Biochemist: Which surface of the target does this binder cover? The target is a DUF6795 domain-containing protein from Dyella, possibly just one domain of it, and the binder is a 92-residue helical miniprotein. Here are the two chains, each numbered from its first residue.
Target: MLALAAMGEVQAMGKMCMFSAVQGVVTEHGKPVQGAVIRRGFFWHWKSERGSDEATTDEQGHFALPAIWRSSLFGALLPHEPVVEQQISIEYGGRSYVAWSFMKGSYRENDELFGRPLELRCPLENEPVKHRLKEDHVEHDIFGICELP
Starting binder: MKIKIPKEQKASAIRKKIRKFAREYAGERGEEVFAVMKSLFDAALEAGPKNREEFLAALRREAAESPEPEAAKQLVLFLELSPSLVNSYFSN

Structural biologist: It covers a surface built mostly from strands, with some loop and a short helical stretch. The surface is mixed. Acidic residues E81, E85, E139 and D141 sit among R39, R40, F42, F43, M103, H45 and H137. The binder's N-terminal loop lies over the R39 to F42 strand and Q87, its helix 1 runs past E85, M103, S101, E139 and H137, and helices 4 and 5 reach E81, V83 and H45. All of this is modelled: structures and effects alike come from computed scores of the interface, and nothing here has been measured.

Biochemist: Trial 1 is S88->H. S88 is on helix 5, a small polar residue resting against the target's H45. What does a bulkier ring do there?

Structural biologist: The swap is predicted to be strongly deleterious, so S88 stays. The model doesn't settle on a trustworthy placement for the variant, so its contacts can't be read. Size is a plausible culprit, since histidine needs much more room than serine.

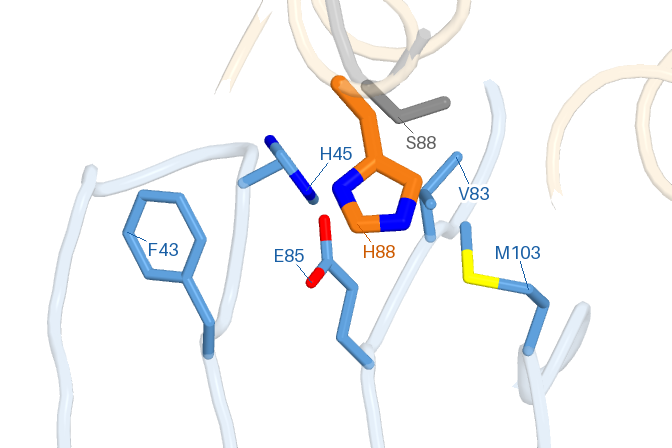
S88->H laid onto the earlier design's pose, with the old side chain gray, the new one orange and the target's F43, H45, V83, E85 and M103 blue. Dashes in these pictures mark polar contacts in a single prediction; a bond that most other predictions lack is treated as absent in the text.

Biochemist: Trial 2 is K17->S, in helix 1. K17 forms a salt bridge with the target's E81, hydrogen-bonds to the backbone of P82 and G105, and lies against G105. What if that long, charged chain becomes a short, neutral one?

Structural biologist: That is predicted to be deleterious, and K17 is kept. S17 has no lasting contact with the target, and S84 on helix 5 also loses its touch on H45. The likely reason is that serine has neither the charge to pair with E81 nor the length to reach it.

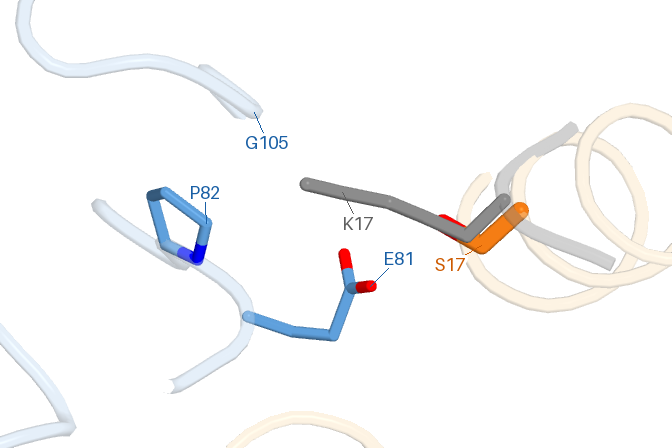
K17->S beside the target's E81, P82 and G105.

Biochemist: Trial 3 is M1->F. M1 starts the N-terminal loop and rests on the target's R39. Does an aromatic ring suit that spot?

Structural biologist: It is predicted to be beneficial, and F1 goes into the best design so far. F1 now lies against R39, R40, G41 and Q87. Nearby, I3 adds contact with F43, and the backbone of K4 hydrogen-bonds to Q87. A large, flat, nonpolar ring probably covers more of this strand, including the arginine side chains.

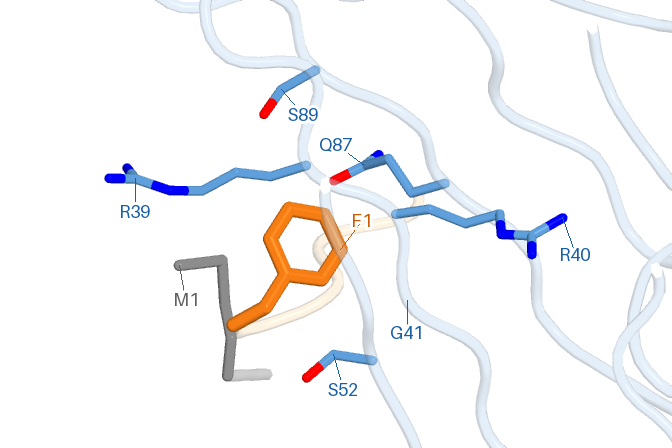
M1->F with the target's R39, R40, G41, S52, Q87 and S89.

Biochemist: Trial 4 makes two swaps, K4->N in the N-terminal loop and F78->Y on helix 4. K4 meets Q87 only through its backbone, while F78 sits against E81. What happens?

Structural biologist: The pair is predicted to be beneficial, and both swaps are carried forward. N4 keeps the backbone hydrogen bond to Q87. Y78 still lies against E81 and now hydrogen-bonds to it as well. The tyrosine hydroxyl offers a polar partner for the acid that phenylalanine lacks, which may help, but the two swaps came together and their shares can't be separated.

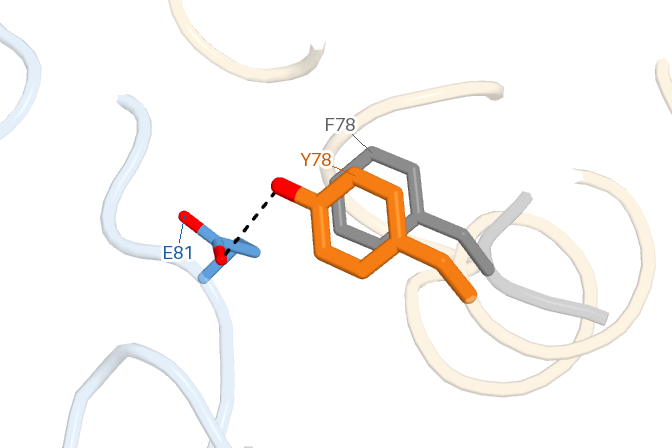
F78->Y beside the target's E81.

Biochemist: Trial 5 returns to the loop with N4->V. If N4 holds Q87 by its backbone alone, does its side chain matter?

Structural biologist: Apparently so: V4 is predicted to be deleterious, and N4 stays. Yet the backbone hydrogen bond to Q87 survives, so the contacts don't explain the loss. Valine does swap a polar side chain for a greasy one, but the model shows no specific penalty for that.

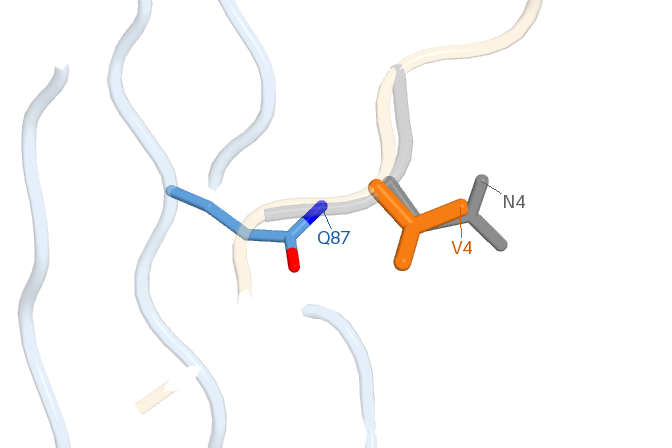
N4->V beside the target's Q87.

Biochemist: Trial 6 is R19->K, on helix 1. R19 hydrogen-bonds to the backbone of the target's H137. Is lysine, with the same charge, an adequate stand-in?

Structural biologist: The swap is predicted to be neutral, and the best design so far keeps R19. K19 makes no steady contact, and R23 loses its hydrogen bond to H137 too. Since the prediction hardly moves, those hydrogen bonds probably contribute little in this design.

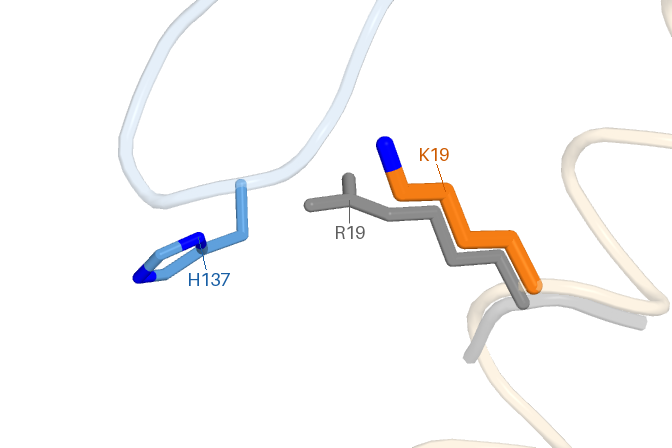
R19->K beside the target's H137.

Biochemist: Trial 7 combines F1->M, P6->S and Y78->W. F1 covers R39, R40, G41 and Q87, P6 touches nothing steadily, and Y78 both hydrogen-bonds to E81 and lies against it. How does the trio fare?

Structural biologist: Together they are predicted to be neutral, so none is adopted. M1 holds the same four residues and adds I88, S6 remains without a steady contact, and W78 keeps both interactions with E81. Methionine is also nonpolar and tryptophan also aromatic, with a polar group of its own, so the chemistry changes little.

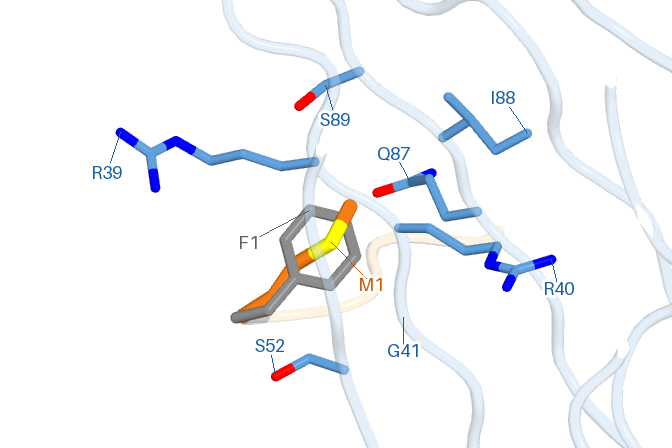
F1->M with the target's R39, R40, G41, S52, Q87, I88 and S89.

Biochemist: Trial 8 changes two loop isoleucines, I3->T and I5->R. I3 lies over G41, F42, F43 and Q87, and I5 over E85 and M103. Could polar side chains work there?

Structural biologist: The pair is predicted to be strongly deleterious, and both isoleucines stay. No reliable placement emerges, so any new contacts are unknown. Losing two nonpolar side chains beside F42, F43 and M103 is the likely problem, though the trial can't say which loss weighs more.

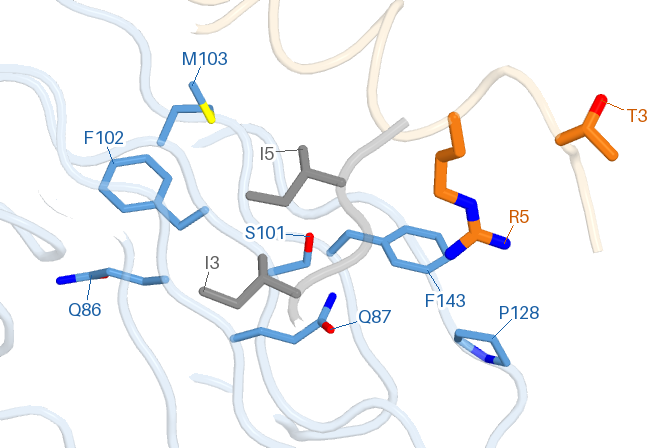
I3->T and I5->R laid onto the earlier design's pose, with the target's Q86, Q87, S101, F102, M103, P128 and F143.

Biochemist: Trial 9 is F1->Q, N4->E and L81->S. F1 has its four contacts on the strand, N4 its backbone bond to Q87, and the binder's own L81, on helix 4, has no steady contact. What is the verdict?

Structural biologist: Strongly deleterious, by prediction, and all three are dropped. Q1 keeps only R39, E4 loses the bond to Q87, and I3 comes away from F42 and F43. S81 still touches nothing steadily. A polar glutamine probably covers this strand less well than a ring, but the blame can't be divided among the three.

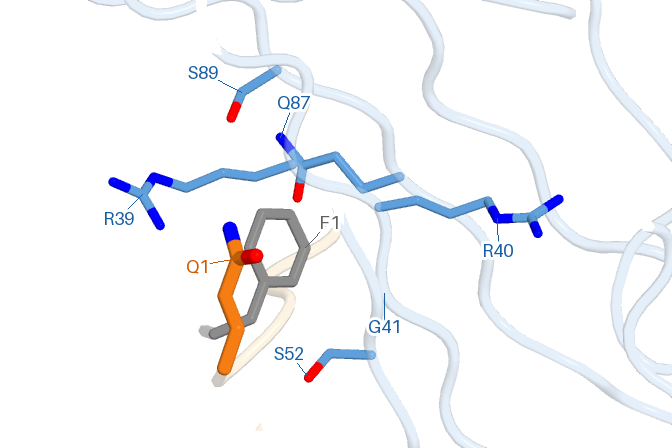
F1->Q with the target's R39, R40, G41, S52, Q87 and S89.

Biochemist: Trial 10 tests F1->M by itself. F1 still spans R39, R40, G41 and Q87. Does the ring matter?

Structural biologist: Less than one might think, because the swap is predicted to be neutral. F1 remains in the best design so far. M1 holds R39, R40 and Q87 and gives up G41. Both side chains are large and nonpolar, which is probably what counts here.

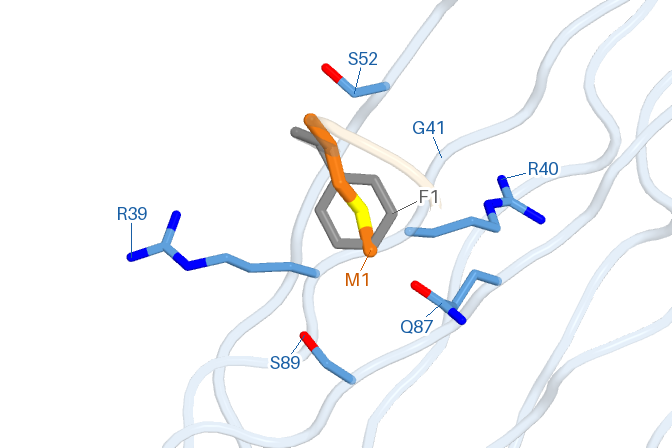
F1->M, tested alone, with the target's R39, R40, G41, S52, Q87 and S89.

Biochemist: Trial 11 is Q9->E with R23->M, both on helix 1. Q9 hydrogen-bonds to S101 and to the backbone of S101 and D141. R23 hydrogen-bonds to H137 and lies against it. What does the pair do?

Structural biologist: It is predicted to be deleterious, and Q9 and R23 are retained. E9 gives up those hydrogen bonds for a salt bridge with K130, and its negative charge sits close to D141. M23 still rests on H137 but can't hydrogen-bond to it. Repulsion between E9 and D141 is a reasonable suspect, though R23->M may share the cost.

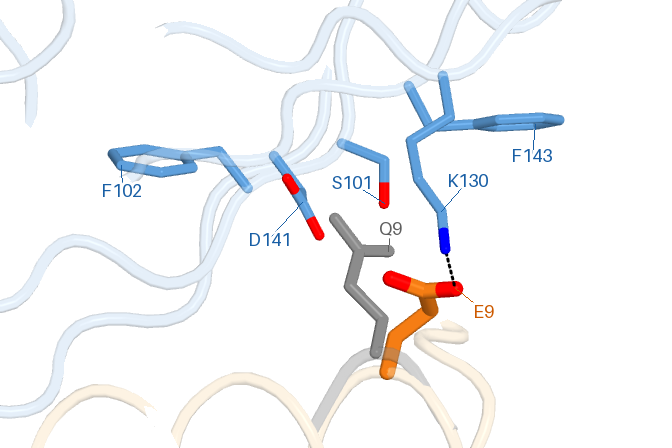
Q9->E with the target's S101, F102, K130, D141 and F143.

Biochemist: Trial 12 brings F1->Q, K10->N and S91->N. F1 covers the arginine strand, K10 on helix 1 pairs with E85 and touches M103, and S91 near the C-terminus hydrogen-bonds to E85. Does the set hold up?

Structural biologist: No, it is predicted to be strongly deleterious, and the design is left unchanged. The model gives no dependable placement, so the new contacts can't be read. Asparagine at 10 lacks the charge that pairs with E85, and glutamine at 1 is polar where a nonpolar group sat. Either could contribute.

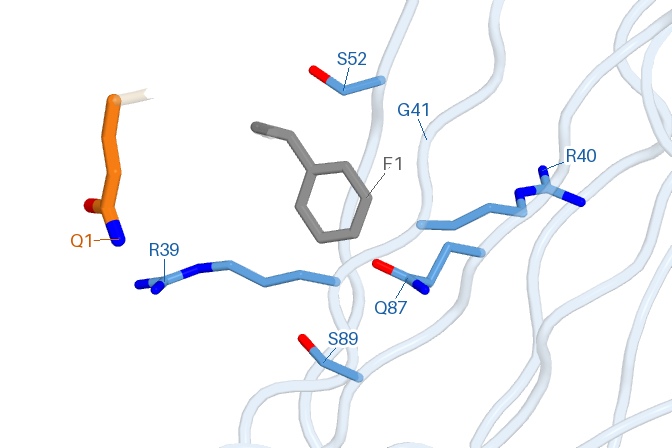
F1->Q laid onto the earlier design's pose, with the target's R39, R40, G41, S52, Q87 and S89.

Biochemist: Trial 13 is K2->E, S84->G and S88->E. K2 only grazes Q87, while S84 and S88, both on helix 5, rest on H45. What follows?

Structural biologist: The trio is predicted to be strongly deleterious, so all three original residues stay. E2 still only grazes Q87, G84 has almost no hold on H45, and E88 reaches F43 as well as H45. The binder's L81 gains the target's L2, but L85 loses V83 and S91 loses its bond to E85. Adding negative charge to a surface rich in acids is a likely handicap, though no single swap can be blamed.

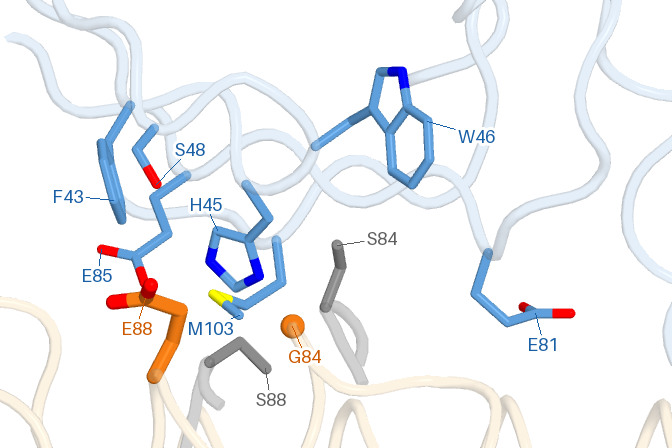
S84->G and S88->E with the target's F43, H45, W46, S48, E81, E85 and M103.

Biochemist: Trial 14 is F1->L, K10->R and R19->N. F1 covers R39, R40, G41 and Q87, K10 pairs with E85 and touches M103, and R19 bonds to the backbone of H137. Are these changes tolerated?

Structural biologist: They are, in that the set is predicted to be neutral, but it brings no gain and isn't adopted. L1 keeps R39 and R40, R10 keeps both of lysine's contacts, and N19 scarcely meets H137. R23 loses its bond to H137, while the backbone of K2 gains one to Q87. Leucine stays nonpolar and arginine stays positive, which fits the small effect.

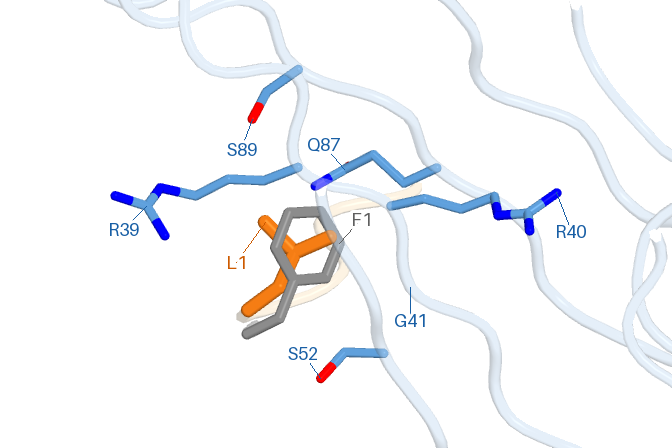
F1->L with the target's R39, R40, G41, S52, Q87 and S89.

Biochemist: Trial 15 changes three helix 1 positions: A13->F, K16->T and R23->H. A13 touches M103, K16 lies on E139 and pairs with D141, and R23 both bonds to H137 and rests on it. What is predicted?

Structural biologist: The combination is predicted to be beneficial, and all three swaps join the best design so far. F13 reaches V83, M103, K104 and G105. T16 hydrogen-bonds to the backbone of E139, and H23 keeps both interactions with H137. R19 now rests on H137 and pairs with E139. On the other side, K17 loses its bond to the backbone of P82, and S84 loses H45. The larger nonpolar surface of F13 is the likeliest help, but the trial doesn't isolate it.

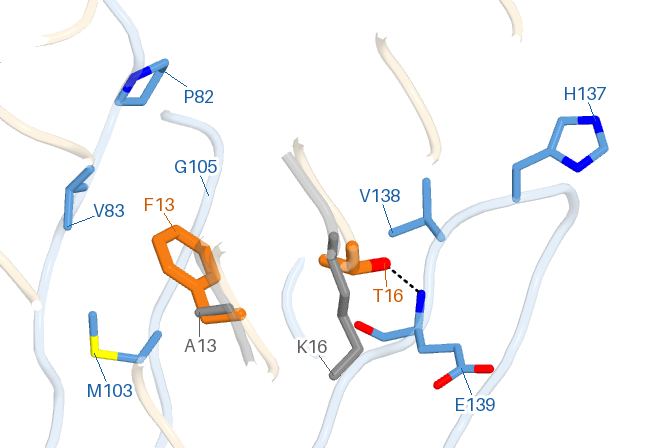
A13->F and K16->T with the target's P82, V83, M103, G105, H137, V138 and E139.

Biochemist: Trial 16 is K10->Q, K17->R and N87->E. K10 pairs with E85 and touches M103. K17 pairs with E81, bonds to the backbone of G105 and lies against it. N87, on helix 5, just grazes H45. Does this set improve matters?

Structural biologist: It is predicted to be deleterious, and none of it is kept. Q10 still touches M103 but loses the salt bridge, R17 keeps its salt bridge and its bond to G105, and E87 is no closer to H45 than before. S84 gains V83, while Y78 no longer lies against E81. The missing charge at 10 may matter, but three swaps are tangled together.

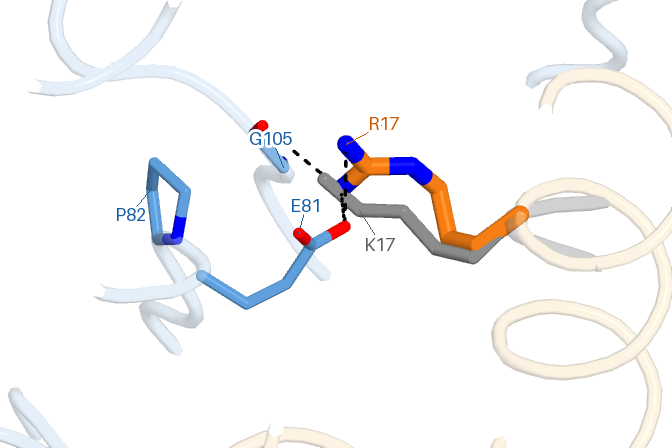
K17->R with the target's E81, P82 and G105.

Biochemist: Trial 17 is K2->R, F13->L and L77->R. K2 grazes Q87, F13 covers V83, M103, K104 and G105, and L77 on helix 4 has no steady contact. How much changes?

Structural biologist: Very little in the prediction, which is neutral, so F13 and its neighbors stay. L13 holds V83 and M103 but not K104 or G105, R2 still only grazes Q87, and R77 touches nothing steadily. I5 and Q9 gain contact with S101, and S12 with D141. I3 loses E85, K10 its salt bridge with E85, and R19 its pairing with E139. Leucine is still nonpolar, which may be enough beside V83 and M103.

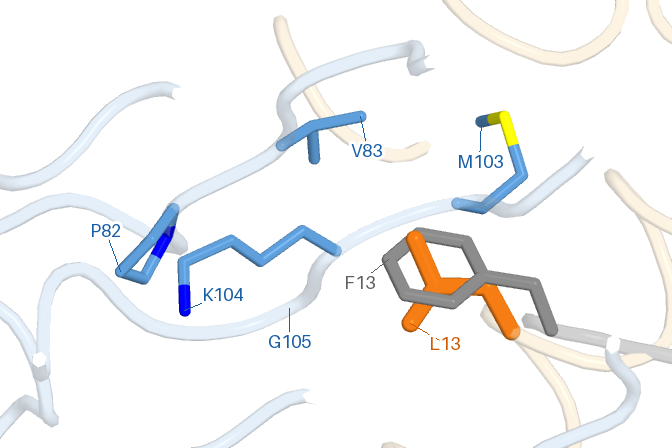
F13->L with the target's P82, V83, M103, K104 and G105.

Biochemist: Trial 18 is T16->S, again on helix 1. T16 hydrogen-bonds to the backbone of E139. Does losing a methyl group matter?

Structural biologist: Hardly: the swap is predicted to be neutral, and T16 remains. S16 makes the same hydrogen bond and also rests on E139. Both side chains are small and carry a hydroxyl, so similar behavior is unsurprising.

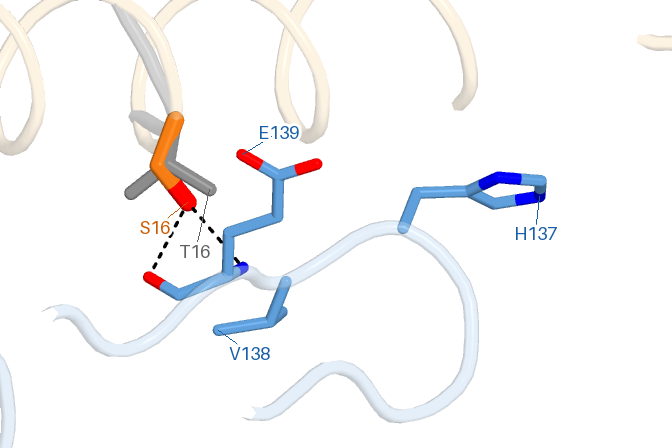
T16->S with the target's H137, V138 and E139.

Biochemist: Which design stands as the overall best, and how does it compare with the start?

Structural biologist: It is the one from trial 15, carrying M1->F, K4->N, A13->F, K16->T, R23->H and F78->Y. It is predicted to be far better than the start, with a confidently modelled interface, though whether it really binds is unknown.
Best design: FKINIPKEQKASFIRTKIRKFAHEYAGERGEEVFAVMKSLFDAALEAGPKNREEFLAALRREAAESPEPEAAKQLVLYLELSPSLVNSYFSN

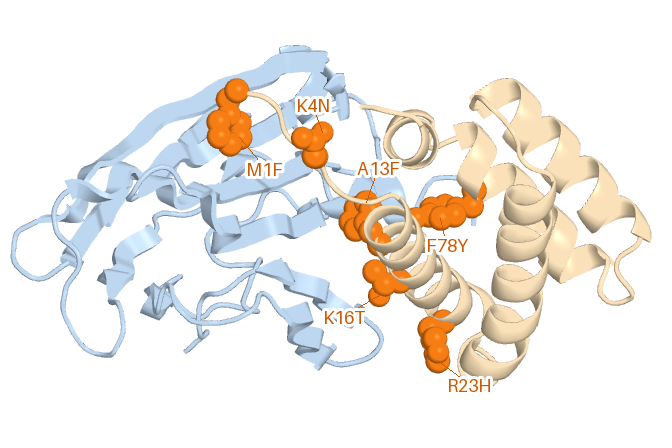
The whole final complex, with the target pale blue, the binder pale orange and the side chains that differ from the start shown as orange spheres.

Biochemist: So what does this target want from a binder?

Structural biologist: The predictions favor a nonpolar N-terminal loop. Position 1 wants a large nonpolar side chain over R39 and R40. Phenylalanine gained over methionine at first, but reverting it later was neutral, so the ring itself isn't clearly required. Glutamine did badly there both times, always with other swaps. Positions 3 and 5 favor isoleucine over the polar pair tried, and N4 is better left alone than made valine, for reasons the contacts don't show.

On helix 1, K17 has the clearest case: a positive charge facing E81, since serine alone was costly. A positive residue at 10 suits E85, although that salt bridge vanished once without harm. Position 13 favors a nonpolar side chain near V83 and M103, with phenylalanine and leucine about equal. Position 16 accepts a small hydroxyl residue, Q9 looks better than glutamate near D141, and position 23 does well with a side chain that can hydrogen-bond to H137. Position 19 is forgiving.

On helices 4 and 5, an aromatic with a polar group suits position 78 beside E81, and position 88 should stay small, since histidine alone was very costly. Above all, avoid polar replacements in the nonpolar loop, bulk at 88, and extra negative charge facing this acidic surface. The charge lesson is the more tentative one, because every acidic swap came with others.